# Shaping a nanobody against endonuclease III

Let us begin with a glutamate. It sat on a helix near the C-terminus of our target, the bacterial DNA repair enzyme endonuclease III, and the CDR2 loop of a nanobody gathered around it. Nearby, target arginines met CDR1 and CDR3, while the target's N-terminal helix lay against the framework and the end of CDR3. All structures and outcomes here were computed, so take them as plausible predictions that no measurement has confirmed.

The target sequence was: MLSKAKVNIILSILEEMYPVAECSLDFDGNDFHFLVRAILSAQCTDKRVNEVTKTLFDKYPSVSSFAQAQQEALAKDIKTCGLYNSKSRNIIKTSQILEEMYDGQIPIESEDLESLPGVGRKVANLIRGELFSIPAVVVDTHCMRVAKRLDFADSDQPLRVEKDLSSCVPKDKWITLGHRFVAHGRALCSARSPKCNSCALEEVCKYGRSQARKR

The starting nanobody was: QVQLQESGGGLVQAGGSLTLSCAVSGLTYELLLQGWFRQAPGKEREFVAAISIERGRKYYTDSVKGRFTISRDNAKNTVFLQMNSLKPEDTAVYYCAALILIVDDDGEILDDELYWGQGTQVTVSS

Numbering is sequential along each chain and follows no antibody scheme.

## The CDR loops and their neighbours

In the K58R and L101Y variant, predicted recognition of the target was far poorer than in the starting design. The binder's Lys58 had made no lasting contact, while Leu101 in CDR3 had rested on the target's Arg213. A tyrosine may have crowded that arginine, but the variant could not be placed reliably, and the starting design stayed.

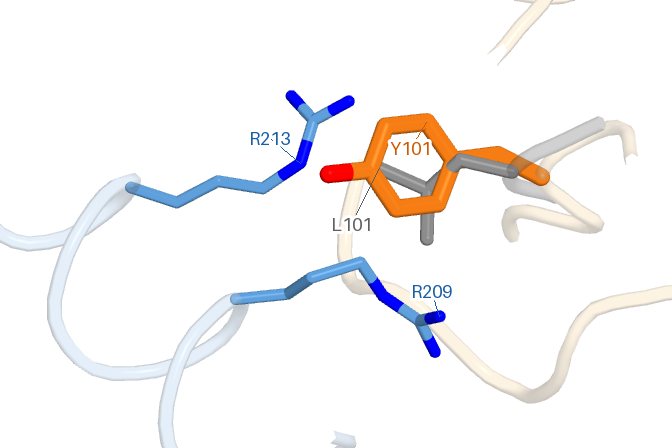
L101Y, with the old side chain in gray, the new one in orange, and the target's Arg209 and Arg213 in blue. Each close-up shows one of several predicted models, with close polar atoms joined by dashes; only those that persist from model to model count as bonds in the text.

With Y59F and D112K engineered into the binder, the target was predicted to find it a far looser partner. Tyr59 in CDR2 had packed against target Ile13 and hydrogen-bonded to the backbone of Ala200, and Asp112 in CDR3 had paired with target Lys6. No dependable complex emerged. Losing the hydroxyl could have hurt, as could setting lysine against lysine.

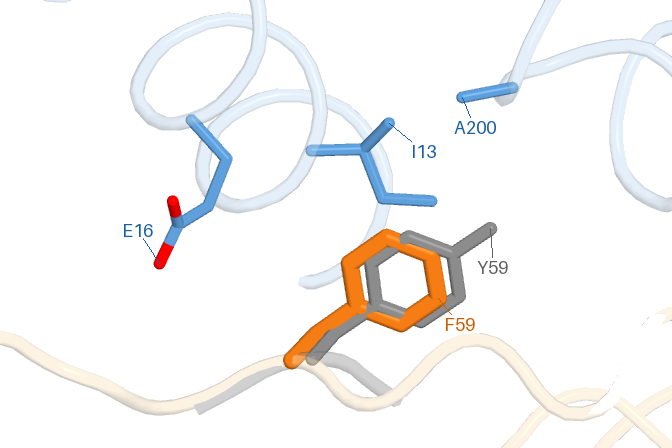
Y59F beside the target's Ile13, Glu16 and Ala200.

As a result of E30I and S52N, computed affinity fell sharply, leaving the binding geometry uncertain. Glu30 in CDR1 had formed salt bridges with target Arg209 and Arg213, which isoleucine cannot do. Ser52 in CDR2 had hydrogen-bonded to our opening glutamate, the target's Glu203, and the longer asparagine may have fitted badly there.

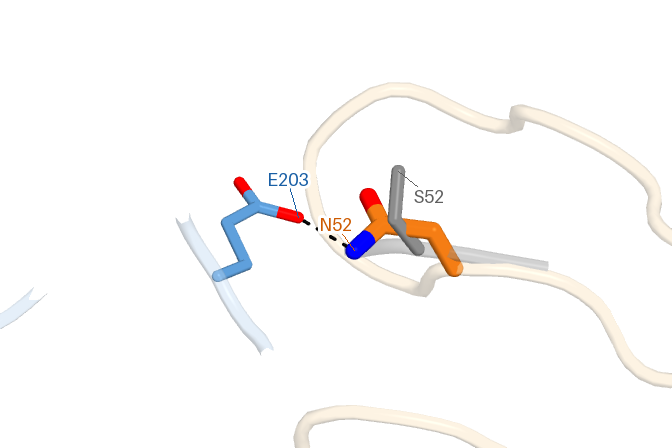
S52N next to the target's Glu203.

Once the binder acquired S52R, D112E and L114Y, the modelled complex was much less stable. Ser52 had engaged target Glu203, Asp112 had paired with target Lys6, and Leu114 in CDR3 had covered target Ala5 and Lys6. Every replacement was larger, so crowding seemed possible, though there was no trustworthy structure to check.

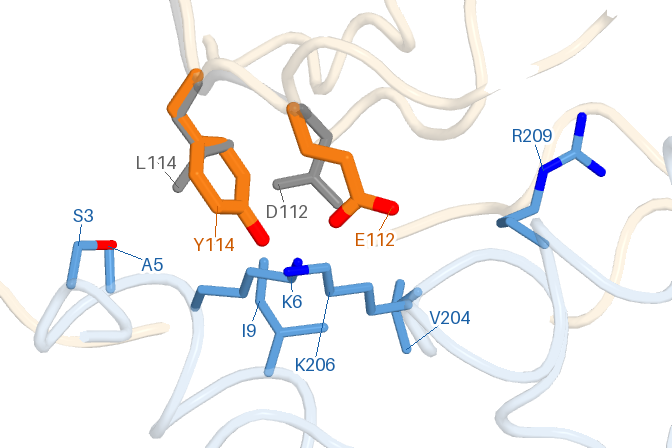
L114Y and D112E laid onto the earlier design's pose, near target residues including Ala5, Lys6 and Arg209.

Seemingly, the S52G, I53T and L101Y variant's predicted affinity was far lower than that of the best design so far, still the original. Glycine removed the hydroxyl that had bonded to target Glu203, which the binder's Ile53 had only grazed. Tyrosine again replaced the leucine on target Arg213. With the new arrangement unresolved, its second appearance in a failure was only suggestive.

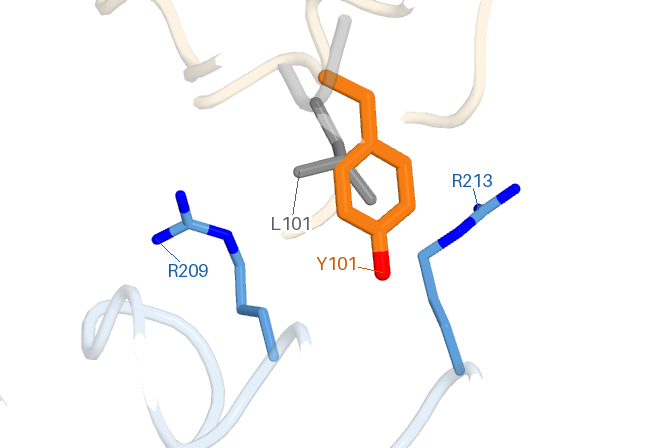
L101Y alongside the target's Arg209 and Arg213.

## The basic and acidic patches

In the I109K and D112N variant, modelled recognition was much poorer, and the nanobody found no convincing position. Ile109 in CDR3 had lain across target Arg209, Ser210 and Arg213, and Asp112 had balanced target Lys6. Both mutations made the loop more positive where it faced positive residues, a likely source of trouble.

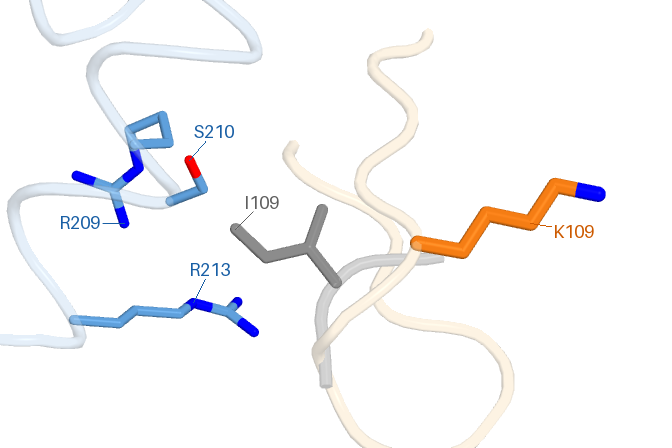
I109K by the target's Arg209, Ser210 and Arg213.

With L101D and I109D built in, the nanobody became a looser predicted partner. Leu101 had packed against target Arg213, and Ile109 against Arg209, Ser210 and Arg213. Salt bridges replaced that packing: both aspartates paired with Arg213, and Asp101 with Arg209 too. Arginine offers a carbon stem as well as a charge, and exposed ion pairs apparently did not repay the lost nonpolar contact.

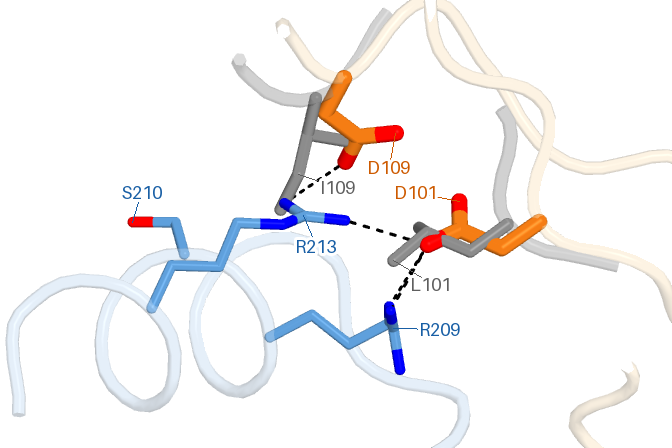
I109D and L101D facing the target's Arg209, Ser210 and Arg213.

As a result of E54K and E108N, predicted affinity increased, and this became the best design so far. Glu54 in CDR2 had made a backbone hydrogen bond to target Glu203 while holding its own negative charge close by. Lysine kept the bond and removed the repulsion. Position 108 in CDR3 had no persistent contact before or after, so relief near Glu203 was the likelier explanation, although neither mutation was tried alone.

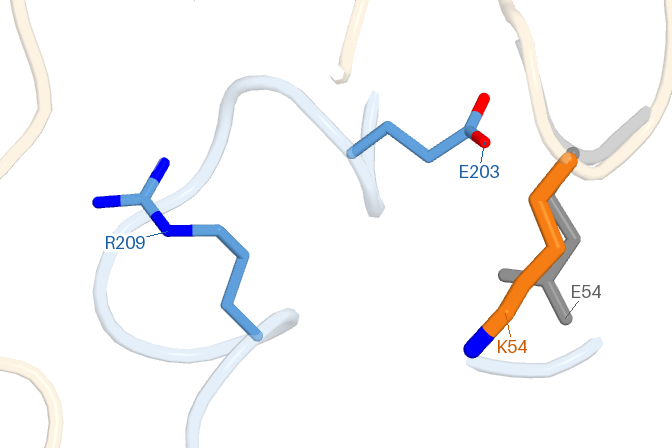
E54K with the target's Glu203 and Arg209.

When that design acquired L32V and R55H, the modelled complex was about as stable as before, and neither mutation was kept. Leu32 in CDR1 had leaned on target Arg209, whereas valine merely brushed Glu203. Arg55 in CDR2 had held target Asn197 and formed a salt bridge with Glu202, whereas histidine offered just a hydrogen bond to Glu202. The binder's Lys54 also replaced Arg55 as the positive charge near target Arg215. The contacts did not explain why these losses cost so little.

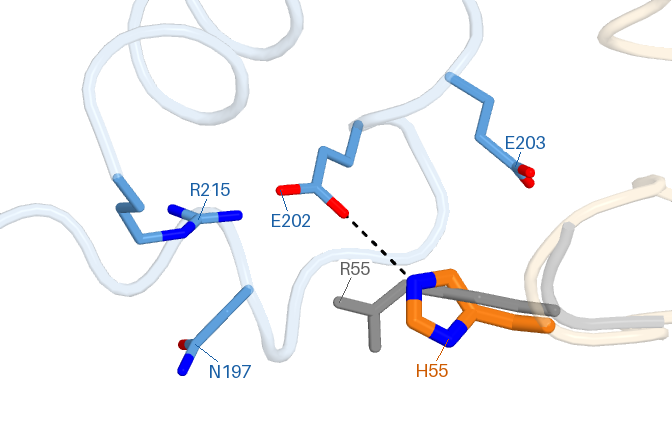
R55H among the target's Asn197, Glu202, Glu203 and Arg215.

## The N-terminal helix and its surroundings

The L33M and D112E variant's computed affinity appeared far lower than that of the best design so far. Leu33 in CDR1 had scarcely reached target Val204, while the binder's Asp112 by now bridged target Lys6 and Arg209. Glutamate preserves the charge but adds a carbon, so reach may have mattered. Without a reliable structure, the methionine remained a suspect too.

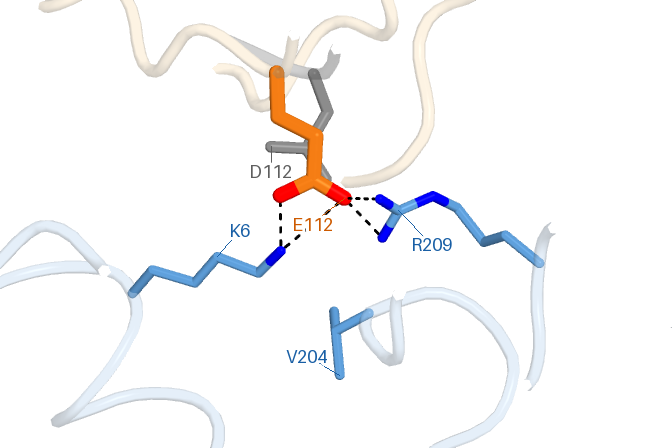
D112E near the target's Lys6, Val204 and Arg209.

In the D106G and L114F variant, predicted recognition improved, and both mutations were carried forward. Leu114 had been resting on target Ala5, and phenylalanine covered Lys6 as well, although the binder's Arg55 lost its packing on target Asn197. The broad ring plausibly suited the surface beside a small alanine. Position 106 in CDR3 held no steady contact in either form, but glycine could have helped the loop bend.

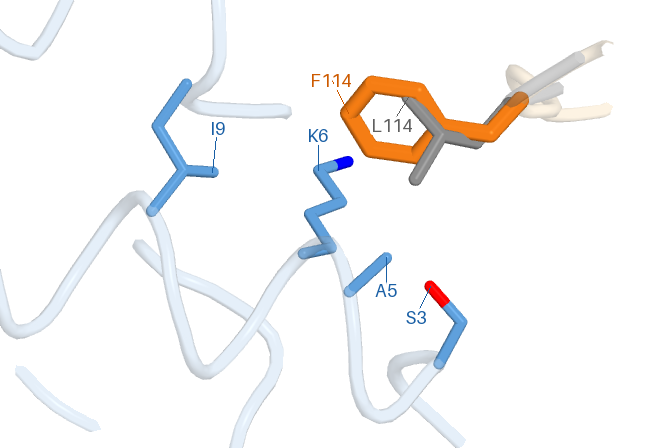
L114F against the target's Ser3, Ala5, Lys6 and Ile9.

With S52R and I109F engineered in, the target was expected to find the binder a much looser partner. Ser52 had bonded to and nestled against target Glu203, and Ile109 had packed against target Arg213. No credible binding mode remained. Arginine looks like a natural match for glutamate, yet both variants carrying it at position 52 fared badly, perhaps for lack of room.

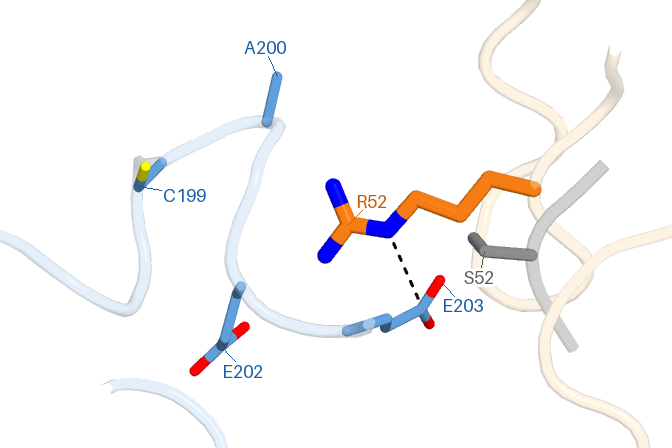
S52R beside the target's Cys199, Ala200, Glu202 and Glu203.

As a result of Y59I, L99N and F114T, modelled affinity dropped steeply, with no settled orientation for the nanobody. Tyr59 had contacted target Ile13 and Ala200, Phe114 had covered target Ala5 and Lys6, and Leu99 in CDR3 had lightly touched target Val204. Together, the mutations probably stripped away too much nonpolar surface.

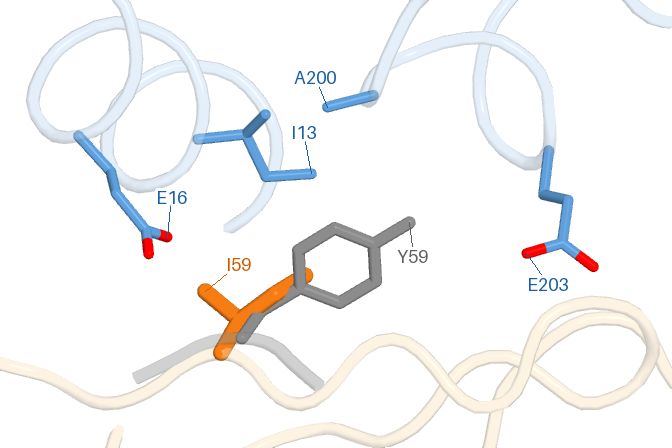
Y59I with the target's Ile13, Glu16, Ala200 and Glu203.

## Around the target's Glu203 and along CDR3

Once the binder acquired S52I, R57S and L101G, the predicted complex was more stable, giving a new best design so far. Ile52 packed against target Glu203 without serine's hydrogen bond. Arg57 in CDR2 had paired with Glu203 and contacted target Cys199 and Ala200, and serine gave all of that up. Gly101, like the leucine just before it, only skimmed the target.

The neighbours adjusted as well. The binder's Lys54 and Arg55 lost their backbone bonds to Glu203, but Lys54 now packed against it, and Arg55 reached the backbone of target Cys199 and was clear of Arg215. The binder's Tyr59 settled onto target Glu16. A repacked CDR2 may therefore explain the gain, which cannot be assigned to one mutation.

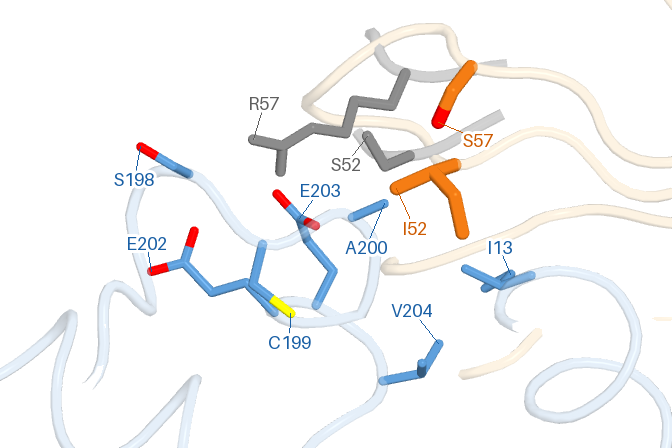
R57S and S52I amid target residues including Cys199, Ala200, Glu202 and Glu203.

Seemingly, the R55T, V103G and I109N variant had about the same computed affinity as that design, and it was set aside. Threonine lost Arg55's contacts with target Asn197, Cys199, Glu202 and Glu203. In CDR3, Gly103 lost valine's faint touch on target Arg213, and Asn109 only grazed that arginine where isoleucine had packed broadly. The binder's Leu110, however, gained packing on target Lys206 and Arg209 and a backbone bond to the latter, which may have compensated.

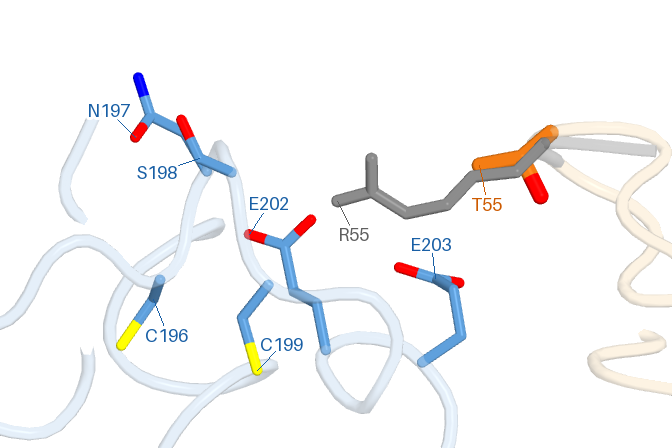
R55T near target residues including Asn197, Cys199, Glu202 and Glu203.

In the I52T, G106D and L110I variant, predicted recognition was poorer than in the best design so far. Thr52 kept the packing on target Glu203 and added a hydrogen bond, and the backbone bonds from the binder's Lys54 and Arg55 returned. Asp106, like glycine, made no lasting contact, but Ile110 lost leucine's backbone bond to target Lys206. The binder's Leu32 also let go of target Arg209, and its Gly107 and Ile109 released Arg213, which Asn108 took up. Losses along this basic stretch may have outweighed the bonds regained in CDR2.

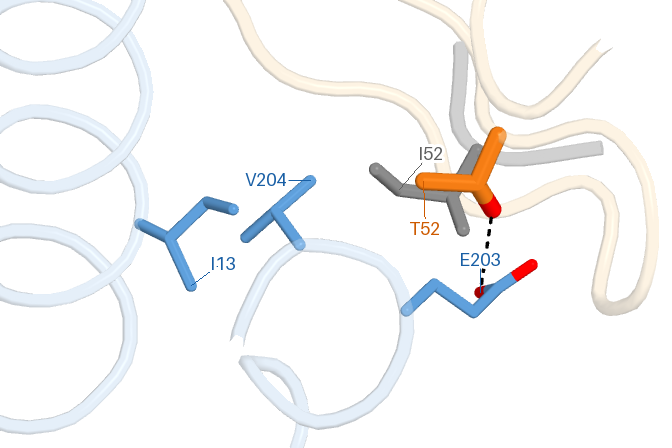
I52T beside the target's Ile13, Glu203 and Val204.

With I109V and F114I built in, the binder was predicted to be an essentially unchanged partner, and the mutations were not adopted. Valine preserved the packing on target Arg209, Ser210 and Arg213. Ile114 still covered target Ala5 and Lys6 but missed Ile9, which phenylalanine had by then reached. Meanwhile the binder's Leu99 settled against target Val204, and its Asp62 was no longer near the like charge of target Glu15. Smaller nonpolar side chains apparently sufficed.

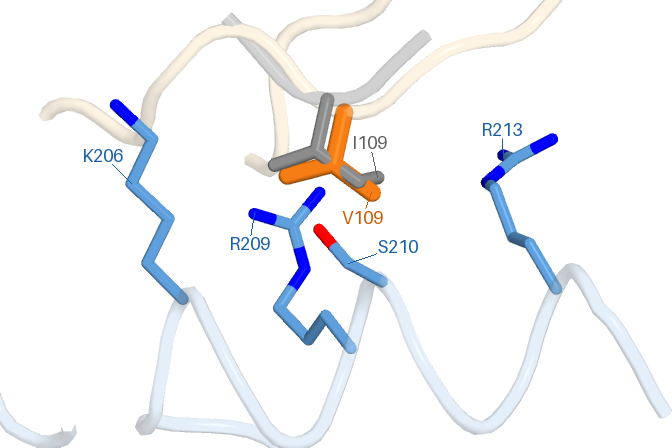
I109V against the target's Lys206, Arg209, Ser210 and Arg213.

## The whole interface

The best design overall carried S52I, E54K, R57S, L101G, D106G, E108N and L114F. It was predicted to bind far better than the starting nanobody, with a confidently modelled interface.

Its sequence was: QVQLQESGGGLVQAGGSLTLSCAVSGLTYELLLQGWFRQAPGKEREFVAAIIIKRGSKYYTDSVKGRFTISRDNAKNTVFLQMNSLKPEDTAVYYCAALIGIVDDGGNILDDEFYWGQGTQVTVSS

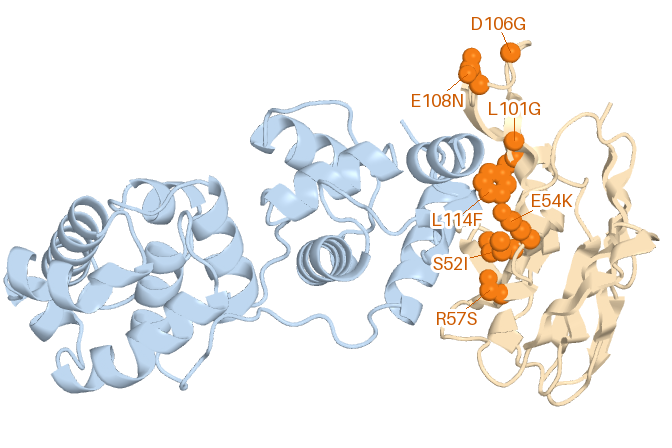
The final complex, with the target in pale blue, the binder in pale orange, and side chains that differ from the start as orange spheres.

So what did this target want? Along its N-terminal helix, the predictions favored nonpolar cover: phenylalanine or isoleucine at binder position 114, Tyr59, and the framework's Phe37, Phe47 and Trp116. Those framework residues were never varied, nor were the binder's Glu44 and Lys65, which paired with target Lys4 and Glu16.

Around target Glu203, they favored a CDR2 with isoleucine at 52 and lysine in place of an acid at 54. The binder's Arg55 was well connected but replaceable, and Arg57 could be spared. Facing the target's basic residues, they favored Asp112 and a modest aliphatic side chain at 109, with asparagine tolerated when Leu110 made more contact.

Since mutations always came in groups, the warnings are inferences. The predictions argued against replacing the binder's Asp112 or Tyr59, and against arginine at 52, tyrosine at 101, a charge or an aromatic ring at 109, and a hydroxyl-bearing side chain at 114. They also discouraged trading away packing on the target's arginines for extra salt bridges or hydrogen bonds.